# Reshaping a Helical Minibinder on the Surface of a Bacterial Lysine Decarboxylase

The target is a bacterial lysine decarboxylase, possibly a single domain of it. The binder is a small helical protein of 94 residues. Structures and binding outcomes alike are computed, and none has been tested at the bench.

Target sequence: MSHHNHNRSVNRVTLIKNIAFFGDANIPESDPVYKEAFEVAKALAEHGYTIVNGGGPGVMNASTQGAEAGSGETISVTFYPKDAPGFEGRYLSNITDKEIITSNYIERMFKLMEHAHLFIIFKGGSGTMSEFGTAWVLANIYYGHHKPFILFGDFWIEIIDALKKNLNIDQKEMAVFEIITKKEEVCATIERFEKRLKQIKRAKIVQYKEGRAYTN

Starting binder sequence: GSSSVAQLMAKIMVEVFEQNDSFRAFKKVLQEDPEFREEVAAIFRENGLDEAADEALNPEELSDFDFVVLFIILVSLLGDDFYSMINDYAKRLS

A model of the two together, with the target as the first chain:
Amino acid sequence: MSHHNHNRSVNRVTLIKNIAFFGDANIPESDPVYKEAFEVAKALAEHGYTIVNGGGPGVMNASTQGAEAGSGETISVTFYPKDAPGFEGRYLSNITDKEIITSNYIERMFKLMEHAHLFIIFKGGSGTMSEFGTAWVLANIYYGHHKPFILFGDFWIEIIDALKKNLNIDQKEMAVFEIITKKEEVCATIERFEKRLKQIKRAKIVQYKEGRAYTN
Amino acid sequence: GSSSVAQLMAKIMVEVFEQNDSFRAFKKVLQEDPEFREEVAAIFRENGLDEAADEALNPEELSDFDFVVLFIILVSLLGDDFYSMINDYAKRLS
């Protein structure tokens, strides 16, 4: 009933806890991308991570189902489309432990990025591309001190190569994300990001207070 | 003709953000209200973002994607207060 909290080991700072999942909202459970997102979320939940998503179908729902299979905590950030019965903003079968309701798609995206410490971006459409672009802008303007992200799937290699050929992208701009293709690599990749963030002076790590991102 | 992947990504992001009422209001108020430009520029300077401040003061020189980038930065800096700020200035235009 009551729990006794002697959590003195909590003096260790863990910077990455909440992992947001982005990806295609229009895929069925039989789709390989759905299954991938499910298995990655399950593995992360088994390692104690909290899974965050947009409350919609497809990859978002896959991440909830995977987290539940791994006995992990889940958070959704949702919205209800104006005058529309659409599922992207809120999918009734995507039931999480906590729900944060927002007013529109853009607000949802920013609240997801506020409440997550790392993003994993699977294959998706224009909404997923917008989320990728926003994550990259935020990571770069905070000099890599904002939240890192994982591009999951080998198709990202070709996309990133095309961006490198057509943009002036230097090494530090490439350091804010990693492309991985196997679920077994995800935890080790997050640990590498954790180490990089811990090497940054505490005052420079991006923090959120009352919806605002800042560094000192 | 053909578009680079970078140009396609920018176009997609502009299309997504243009569907949002707050983004459209931000563009309009930045383009039409010098007081809003000055306040936004001050916020950028307080956060060490001098180039963004200069861009905010000269909206006629900005591409649609430049507005998307400025919007993203301001949401990250101000959170919910940014939406309130946009709404207050937008009411003054009507």

The modelled site is a largely greasy surface built from several target helices. The binder's helix 1 ran along it: Met9 met the target's Met129, Phe132 and Leu163, Met13 lay by Ser130 and Gly133, and Phe17 sat among Ile106, Met109 and Phe110. Helix 5 added Ile72, against the target's Phe110, Thr134 and Leu138. At the edges, the binder's Asn20 hydrogen-bonded to Asn104, and its Asp80 formed a salt bridge with Lys111.

Each round tested one or more replacements on the reference, the best design so far.

## 1. M13L + G79T

Met13, on helix 1, touched the target's Ser130 and Gly133. Gly79, in a loop, had no steady contact. Given M13L + G79T, the binder would likely bind the target far worse, so the reference stood. The model offered no trustworthy placement for the new side chains. Leucine is shorter than methionine and may fill this spot less well, but the two replacements cannot be separated.

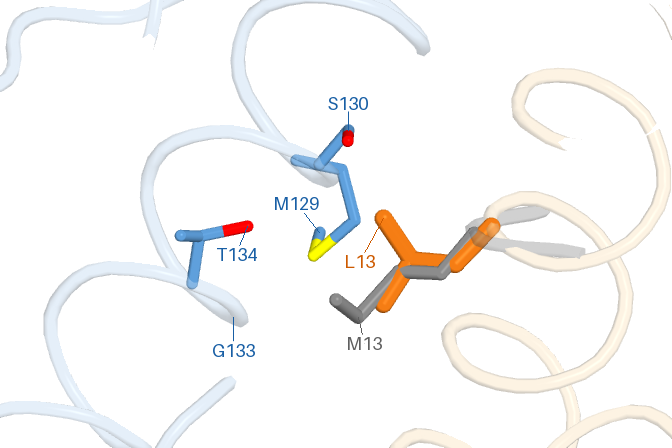
M13L laid onto the earlier pose, with the old side chain in gray, the new one in orange and the target's Met129, Ser130, Gly133 and Thr134 in blue. Dashes in these pictures mark polar contacts in a single prediction; a bond that most other predictions lack is treated as absent in the text.

## 2. F17W + I72V + Y83D

Phe17 rested on the target's Ile106, Met109 and Phe110, and Ile72 on Phe110, Thr134 and Leu138. Tyr83, on helix 6, only grazed Glu107 and Phe110. The case of the F17W + I72V + Y83D variant was stark: it was predicted to bind far worse, and the reference was kept. No new contacts could be read with confidence. Aspartate near the target's Glu107 would probably be repelled, though any of the three may have done the harm.

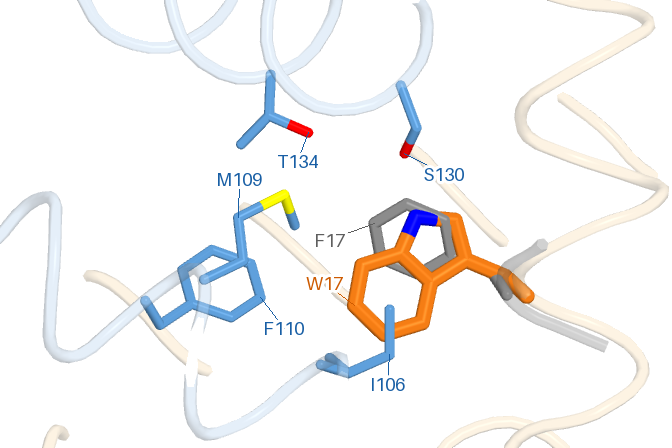
F17W laid onto the earlier pose, near the target's Ile106, Met109, Phe110, Ser130 and Thr134.

## 3. V5F + L77E + Y83R

Val5, near the start of helix 1, sat against the target's Ala162 and Leu163. Leu77 lightly touched Tyr142, and Tyr83 brushed Glu107 and Phe110. The binder bearing V5F + L77E + Y83R was predicted to stick to the target far less well than the reference, which remained in place. The interface could not be modelled reliably. Phenylalanine may be too bulky for Val5's place, but the trio hides which change mattered.

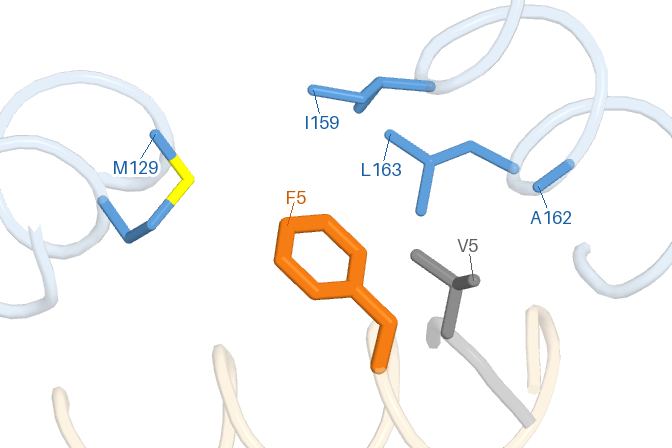
V5F near the target's Met129, Ile159, Ala162 and Leu163.

## 4. F17Y + V69D + L78V

Phe17 held its place among the target's Ile106, Met109 and Phe110. On helix 5, Val69 skimmed Val137, while Leu78 made no steady contact. With F17Y + V69D + L78V, predicted binding to the target became much worse, and the reference was unchanged. The new contacts were too uncertain to interpret. Both tyrosine's hydroxyl and aspartate's charge are poorly suited to greasy surroundings, so either could have contributed.

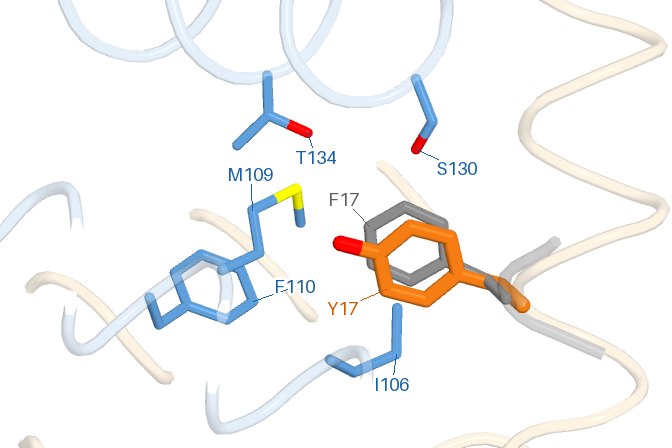
F17Y laid onto the earlier pose, near the target's Ile106, Met109, Phe110, Ser130 and Thr134.

## 5. I72H

Ile72, on helix 5, lay against the target's Phe110, Thr134 and Leu138. For complex formation with the target, the predicted consequence of I72H was a large loss, and isoleucine stayed. The model did not settle on a dependable arrangement. This replacement stood alone, so the loss belongs to it; histidine's polar ring probably suits this mostly greasy patch poorly.

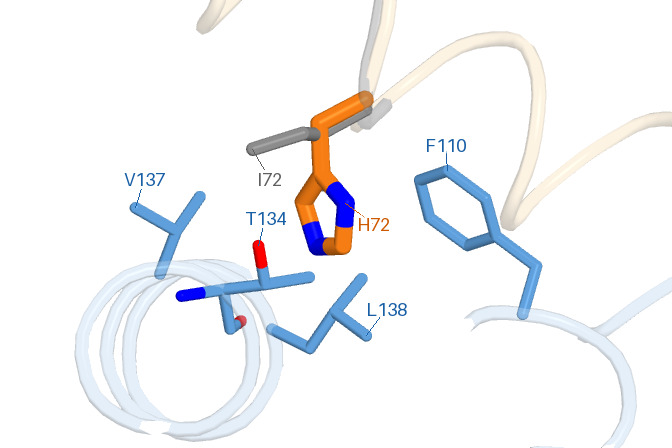
I72H laid onto the earlier pose, near the target's Phe110, Thr134, Val137 and Leu138.

## 6. N20S

Asn20, in the loop after helix 1, hydrogen-bonded to the target's Asn104 and leaned on Ile106. Given N20S, the binder would likely bind the target far worse, so asparagine was retained. No firm contacts could be assigned to Ser20. Serine is shorter, and may have reached the target's Ile106 less well.

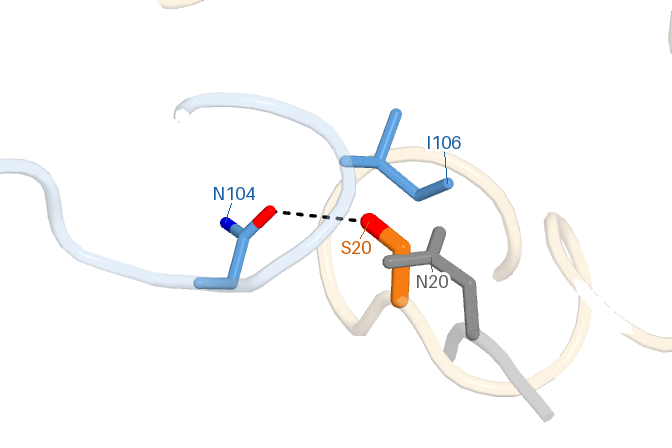
N20S near the target's Asn104 and Ile106.

## 7. V16N

Val16, on helix 1, touched the target's Tyr105 and Ser130. The V16N variant was predicted to bind about as well as the reference, and valine was kept. Asn16's side chain formed hydrogen bonds with Ser130 and with the backbone of Ser126. These new polar links may have offset the loss of valine's greasy contacts.

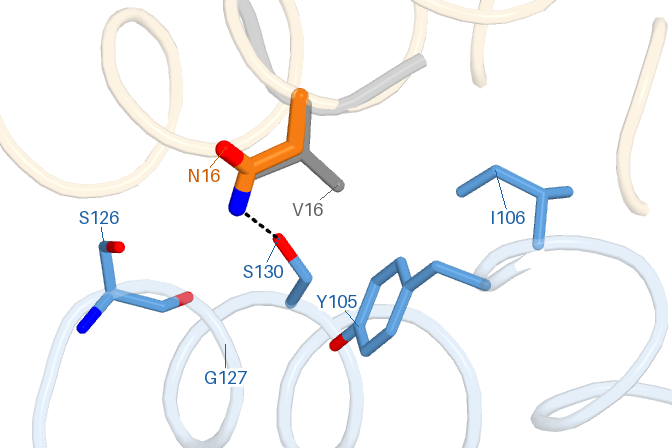
V16N near the target's Tyr105, Ile106, Ser126, Gly127 and Ser130.

## 8. A6V + M9R

Ala6 touched the target's Leu167, and Met9 sat against Met129, Phe132 and Leu163. The binder bearing A6V + M9R was predicted to stick to the target far less well than the reference, which was left as it was. Neither new side chain had a reliable placement. Arginine's charge is a likely liability among such greasy neighbors, although A6V was not tested separately.

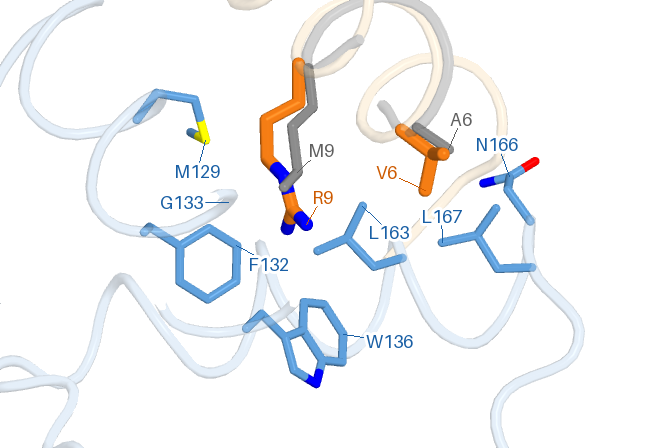
M9R + A6V laid onto the earlier pose, near the target's Met129, Phe132, Leu163, Asn166 and Leu167.

## 9. M9F + G79A

Met9 again faced the target's Met129, Phe132 and Leu163, while Gly79 had no steady contact. With M9F + G79A, predicted binding to the target improved, and both replacements entered the reference. Phe9 kept all of methionine's contacts and added Gly133; Ala79 still touched nothing steadily. Phenylalanine's broad, greasy ring may suit this patch, but the pair shares the credit.

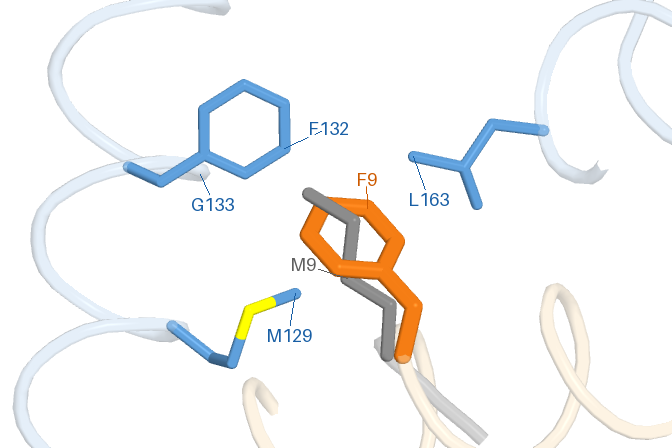
M9F near the target's Met129, Phe132, Gly133 and Leu163.

## 10. V5A + N20D + S76G

Val5 now rested on the target's Ala162 alone. Asn20 bonded to Asn104 and touched Ile106, and Ser76, on helix 5, lightly met Leu138 and Tyr142. For complex formation with the target, the predicted consequence of V5A + N20D + S76G was a gain, and all three were carried forward. Ala5 made only slight contact with Ala162 and Leu163, Asp20 kept Ile106 but lost the hydrogen bond, and Gly76 just reached Leu138. The binder's Ser2 newly touched Lys165. These mostly thinner contacts do not explain the gain.

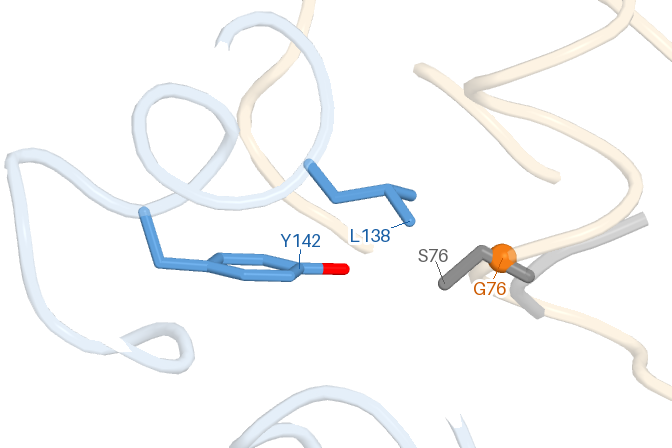
S76G near the target's Leu138 and Tyr142.

## 11. F9I + M13F + N47H

Phe9 covered the target's Met129, Phe132, Gly133 and Leu163. Met13 touched Ser130 and Gly133, and Asn47, on helix 3, grazed Tyr142. Given F9I + M13F + N47H, the binder would likely bind the target far worse, so none was adopted. The binder shifted on the target. Ile9 kept only Met129, Phe13 held the same neighbors as methionine, His47 touched nothing steadily, and contacts by Ser2 and Ser3 disappeared. Isoleucine's smaller, ringless side chain may have left the patch underfilled, but the replacements were not separated.

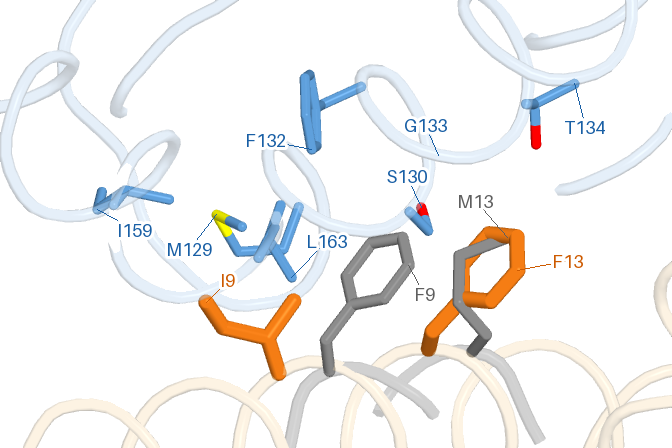
F9I + M13F near the target's Met129, Ser130, Phe132, Gly133 and Leu163.

## 12. F9I + L77E

Phe9 had the same four target neighbors, and Leu77 lay against the target's Tyr142. The F9I + L77E variant was predicted to bind far worse, and the reference held. The binder shifted again: Ile9 kept Met129 and Leu163 but lost Phe132 and Gly133, while Glu77 moved to Leu138. A charged glutamate beside a greasy leucine is a doubtful match, and the smaller Ile9 may also have cost something.

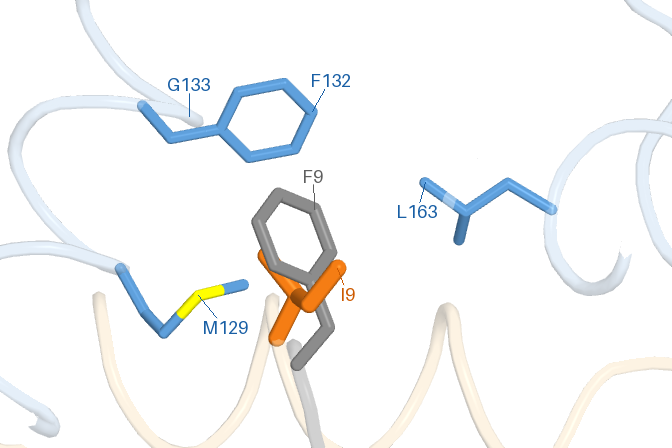
F9I near the target's Met129, Phe132, Gly133 and Leu163.

## 13. F9N + F17I

Phe9 covered the target's Met129, Phe132, Gly133 and Leu163, and Phe17 its Ile106, Met109 and Phe110. The binder bearing F9N + F17I was predicted to stick to the target far less well than the reference, which did not change. No believable interface emerged. Both replacements removed an aromatic ring from a greasy contact, a plausible shared cause.

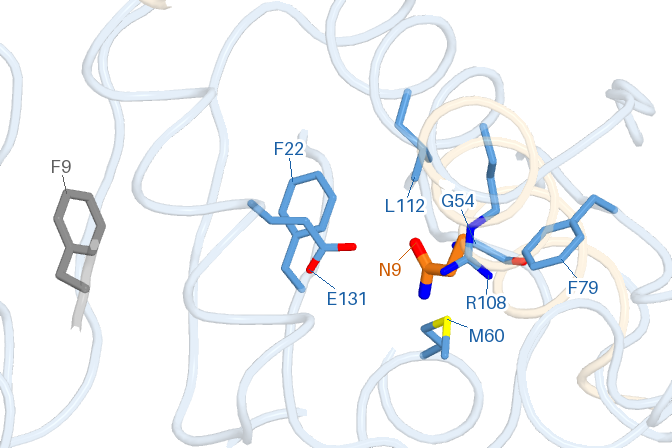
F9N laid onto the earlier pose, with the target's Phe22, Met60, Phe79, Arg108 and Glu131 among the residues drawn.

## 14. F9W + N47Q + F71I

Phe9 kept its four target neighbors, Asn47 grazed Tyr142, and Phe71, on helix 5, sat against Phe110. With F9W + N47Q + F71I, predicted binding to the target became much worse, and the reference was kept. Trp9 lost Met129, Gln47 brushed Ile205, Val206 and Tyr208, and Ile71 barely met Phe110. The binder's Tyr83 now touched the target's Glu107, but its Asp80 also came close to that residue. Repulsion between these like charges may have contributed, alongside the weakened greasy contacts.

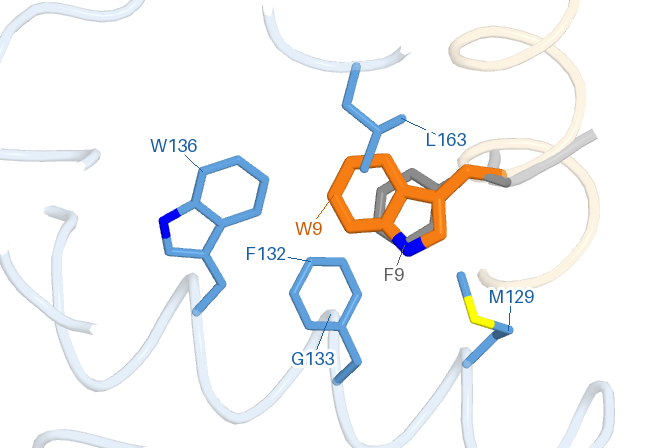
F9W near the target's Met129, Phe132, Gly133, Trp136 and Leu163.

## 15. S2F + Y83R

Ser2 touched the target's Lys165, and its backbone hydrogen-bonded to Asn166. Tyr83 grazed Glu107 and Phe110. For complex formation with the target, the predicted consequence of S2F + Y83R was a loss, and neither was adopted. Phe2 kept the backbone bond and touched both Lys165 and Asn166, while Arg83 formed a salt bridge with Glu107. Phe71, however, lost Phe110, and the new contacts may not have repaid that.

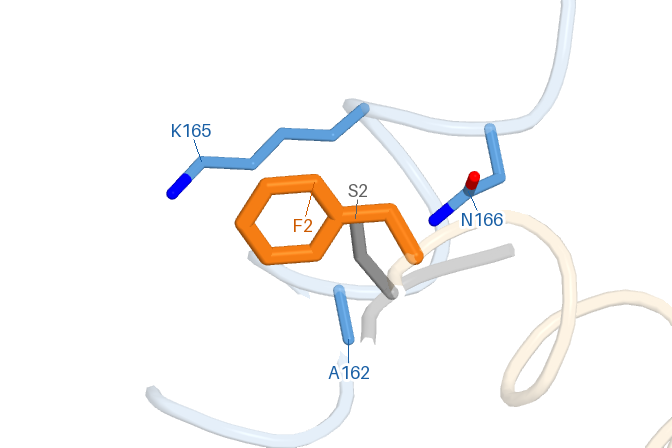
S2F near the target's Ala162, Lys165 and Asn166.

## 16. D81K

Asp81, on helix 6, had no steady contact with the target. Given D81K, the binder would likely bind the target better, and the replacement joined the reference. Lys81 made no steady contact either, so the contacts do not explain the gain. The reversal of charge may act at longer range.

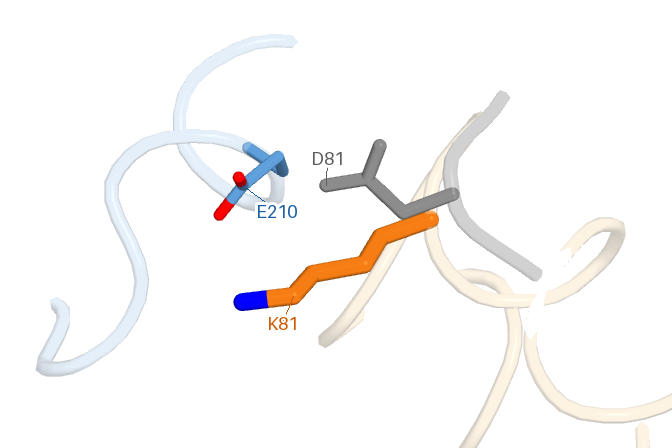
D81K near the target's Glu210.

## 17. F17L

Phe17 now touched the target's Ile106 and Met109. The F17L variant was predicted to bind far worse, and phenylalanine stayed. No dependable contacts could be described for Leu17. Here the replacement stood alone, and leucine's lack of an aromatic ring is the likeliest reason.

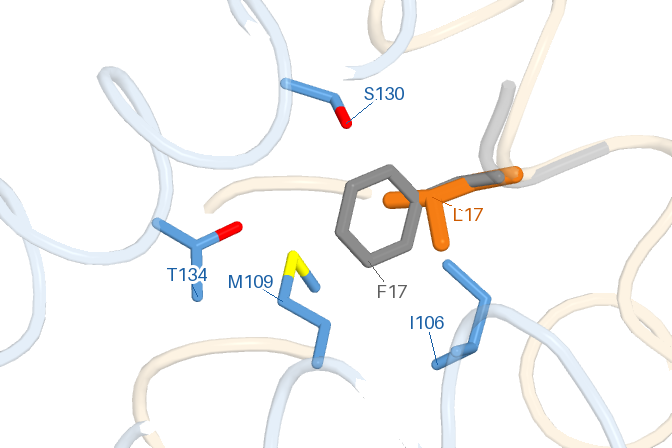
F17L laid onto the earlier pose, near the target's Ile106, Met109, Ser130 and Thr134.

## The resulting design

The overall best was the reference from round 16, carrying V5A + M9F + N20D + S76G + G79A + D81K. It was predicted to bind far better than the starting design.

Final binder sequence: GSSSAAQLFAKIMVEVFEQDDSFRAFKKVLQEDPEFREEVAAIFRENGLDEAADEALNPEELSDFDFVVLFIILVGLLADKFYSMINDYAKRLS

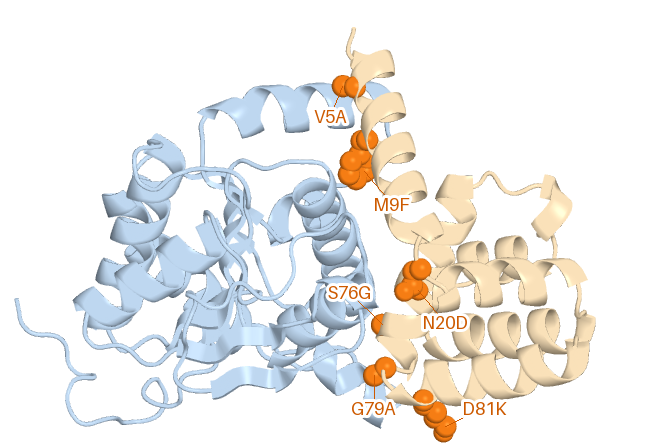
The whole final complex, with the target in pale blue, the binder in pale orange and the side chains that differ from the start as orange spheres.

## What this target wants from a binder

The predictions favor a greasy helix 1 with aromatic residues at two points. Position 17 wants phenylalanine: leucine alone was far worse, and tryptophan, tyrosine and isoleucine appeared only in losing combinations. Position 9 also favors phenylalanine, with more doubt, since every replacement there came with others. Arginine, asparagine, isoleucine and tryptophan all sat in variants that fell far behind.

Between them, methionine at 13 is the safer choice, as leucine and phenylalanine featured only in losses. Position 16 is more forgiving and accepted either valine or asparagine. At position 20, asparagine and aspartate both appeared in strong designs, whereas serine alone was costly.

On helix 5, position 72 wants isoleucine. Histidine is best avoided, and valine is unproven because it was tried only in company. Phe71 appears worth keeping against the target's Phe110, and glutamate at 77 is a risk. The salt bridge from the binder's Asp80 to the target's Lys111 persists in the final model, though its worth was never tested.

Contacts alone are an incomplete guide. Lysine at 81 helped without a steady contact, while arginine at 83 gained a salt bridge in a variant that still lost. The predictions therefore favor protecting the greasy core first, and treating charge at the rim as something to test one position at a time.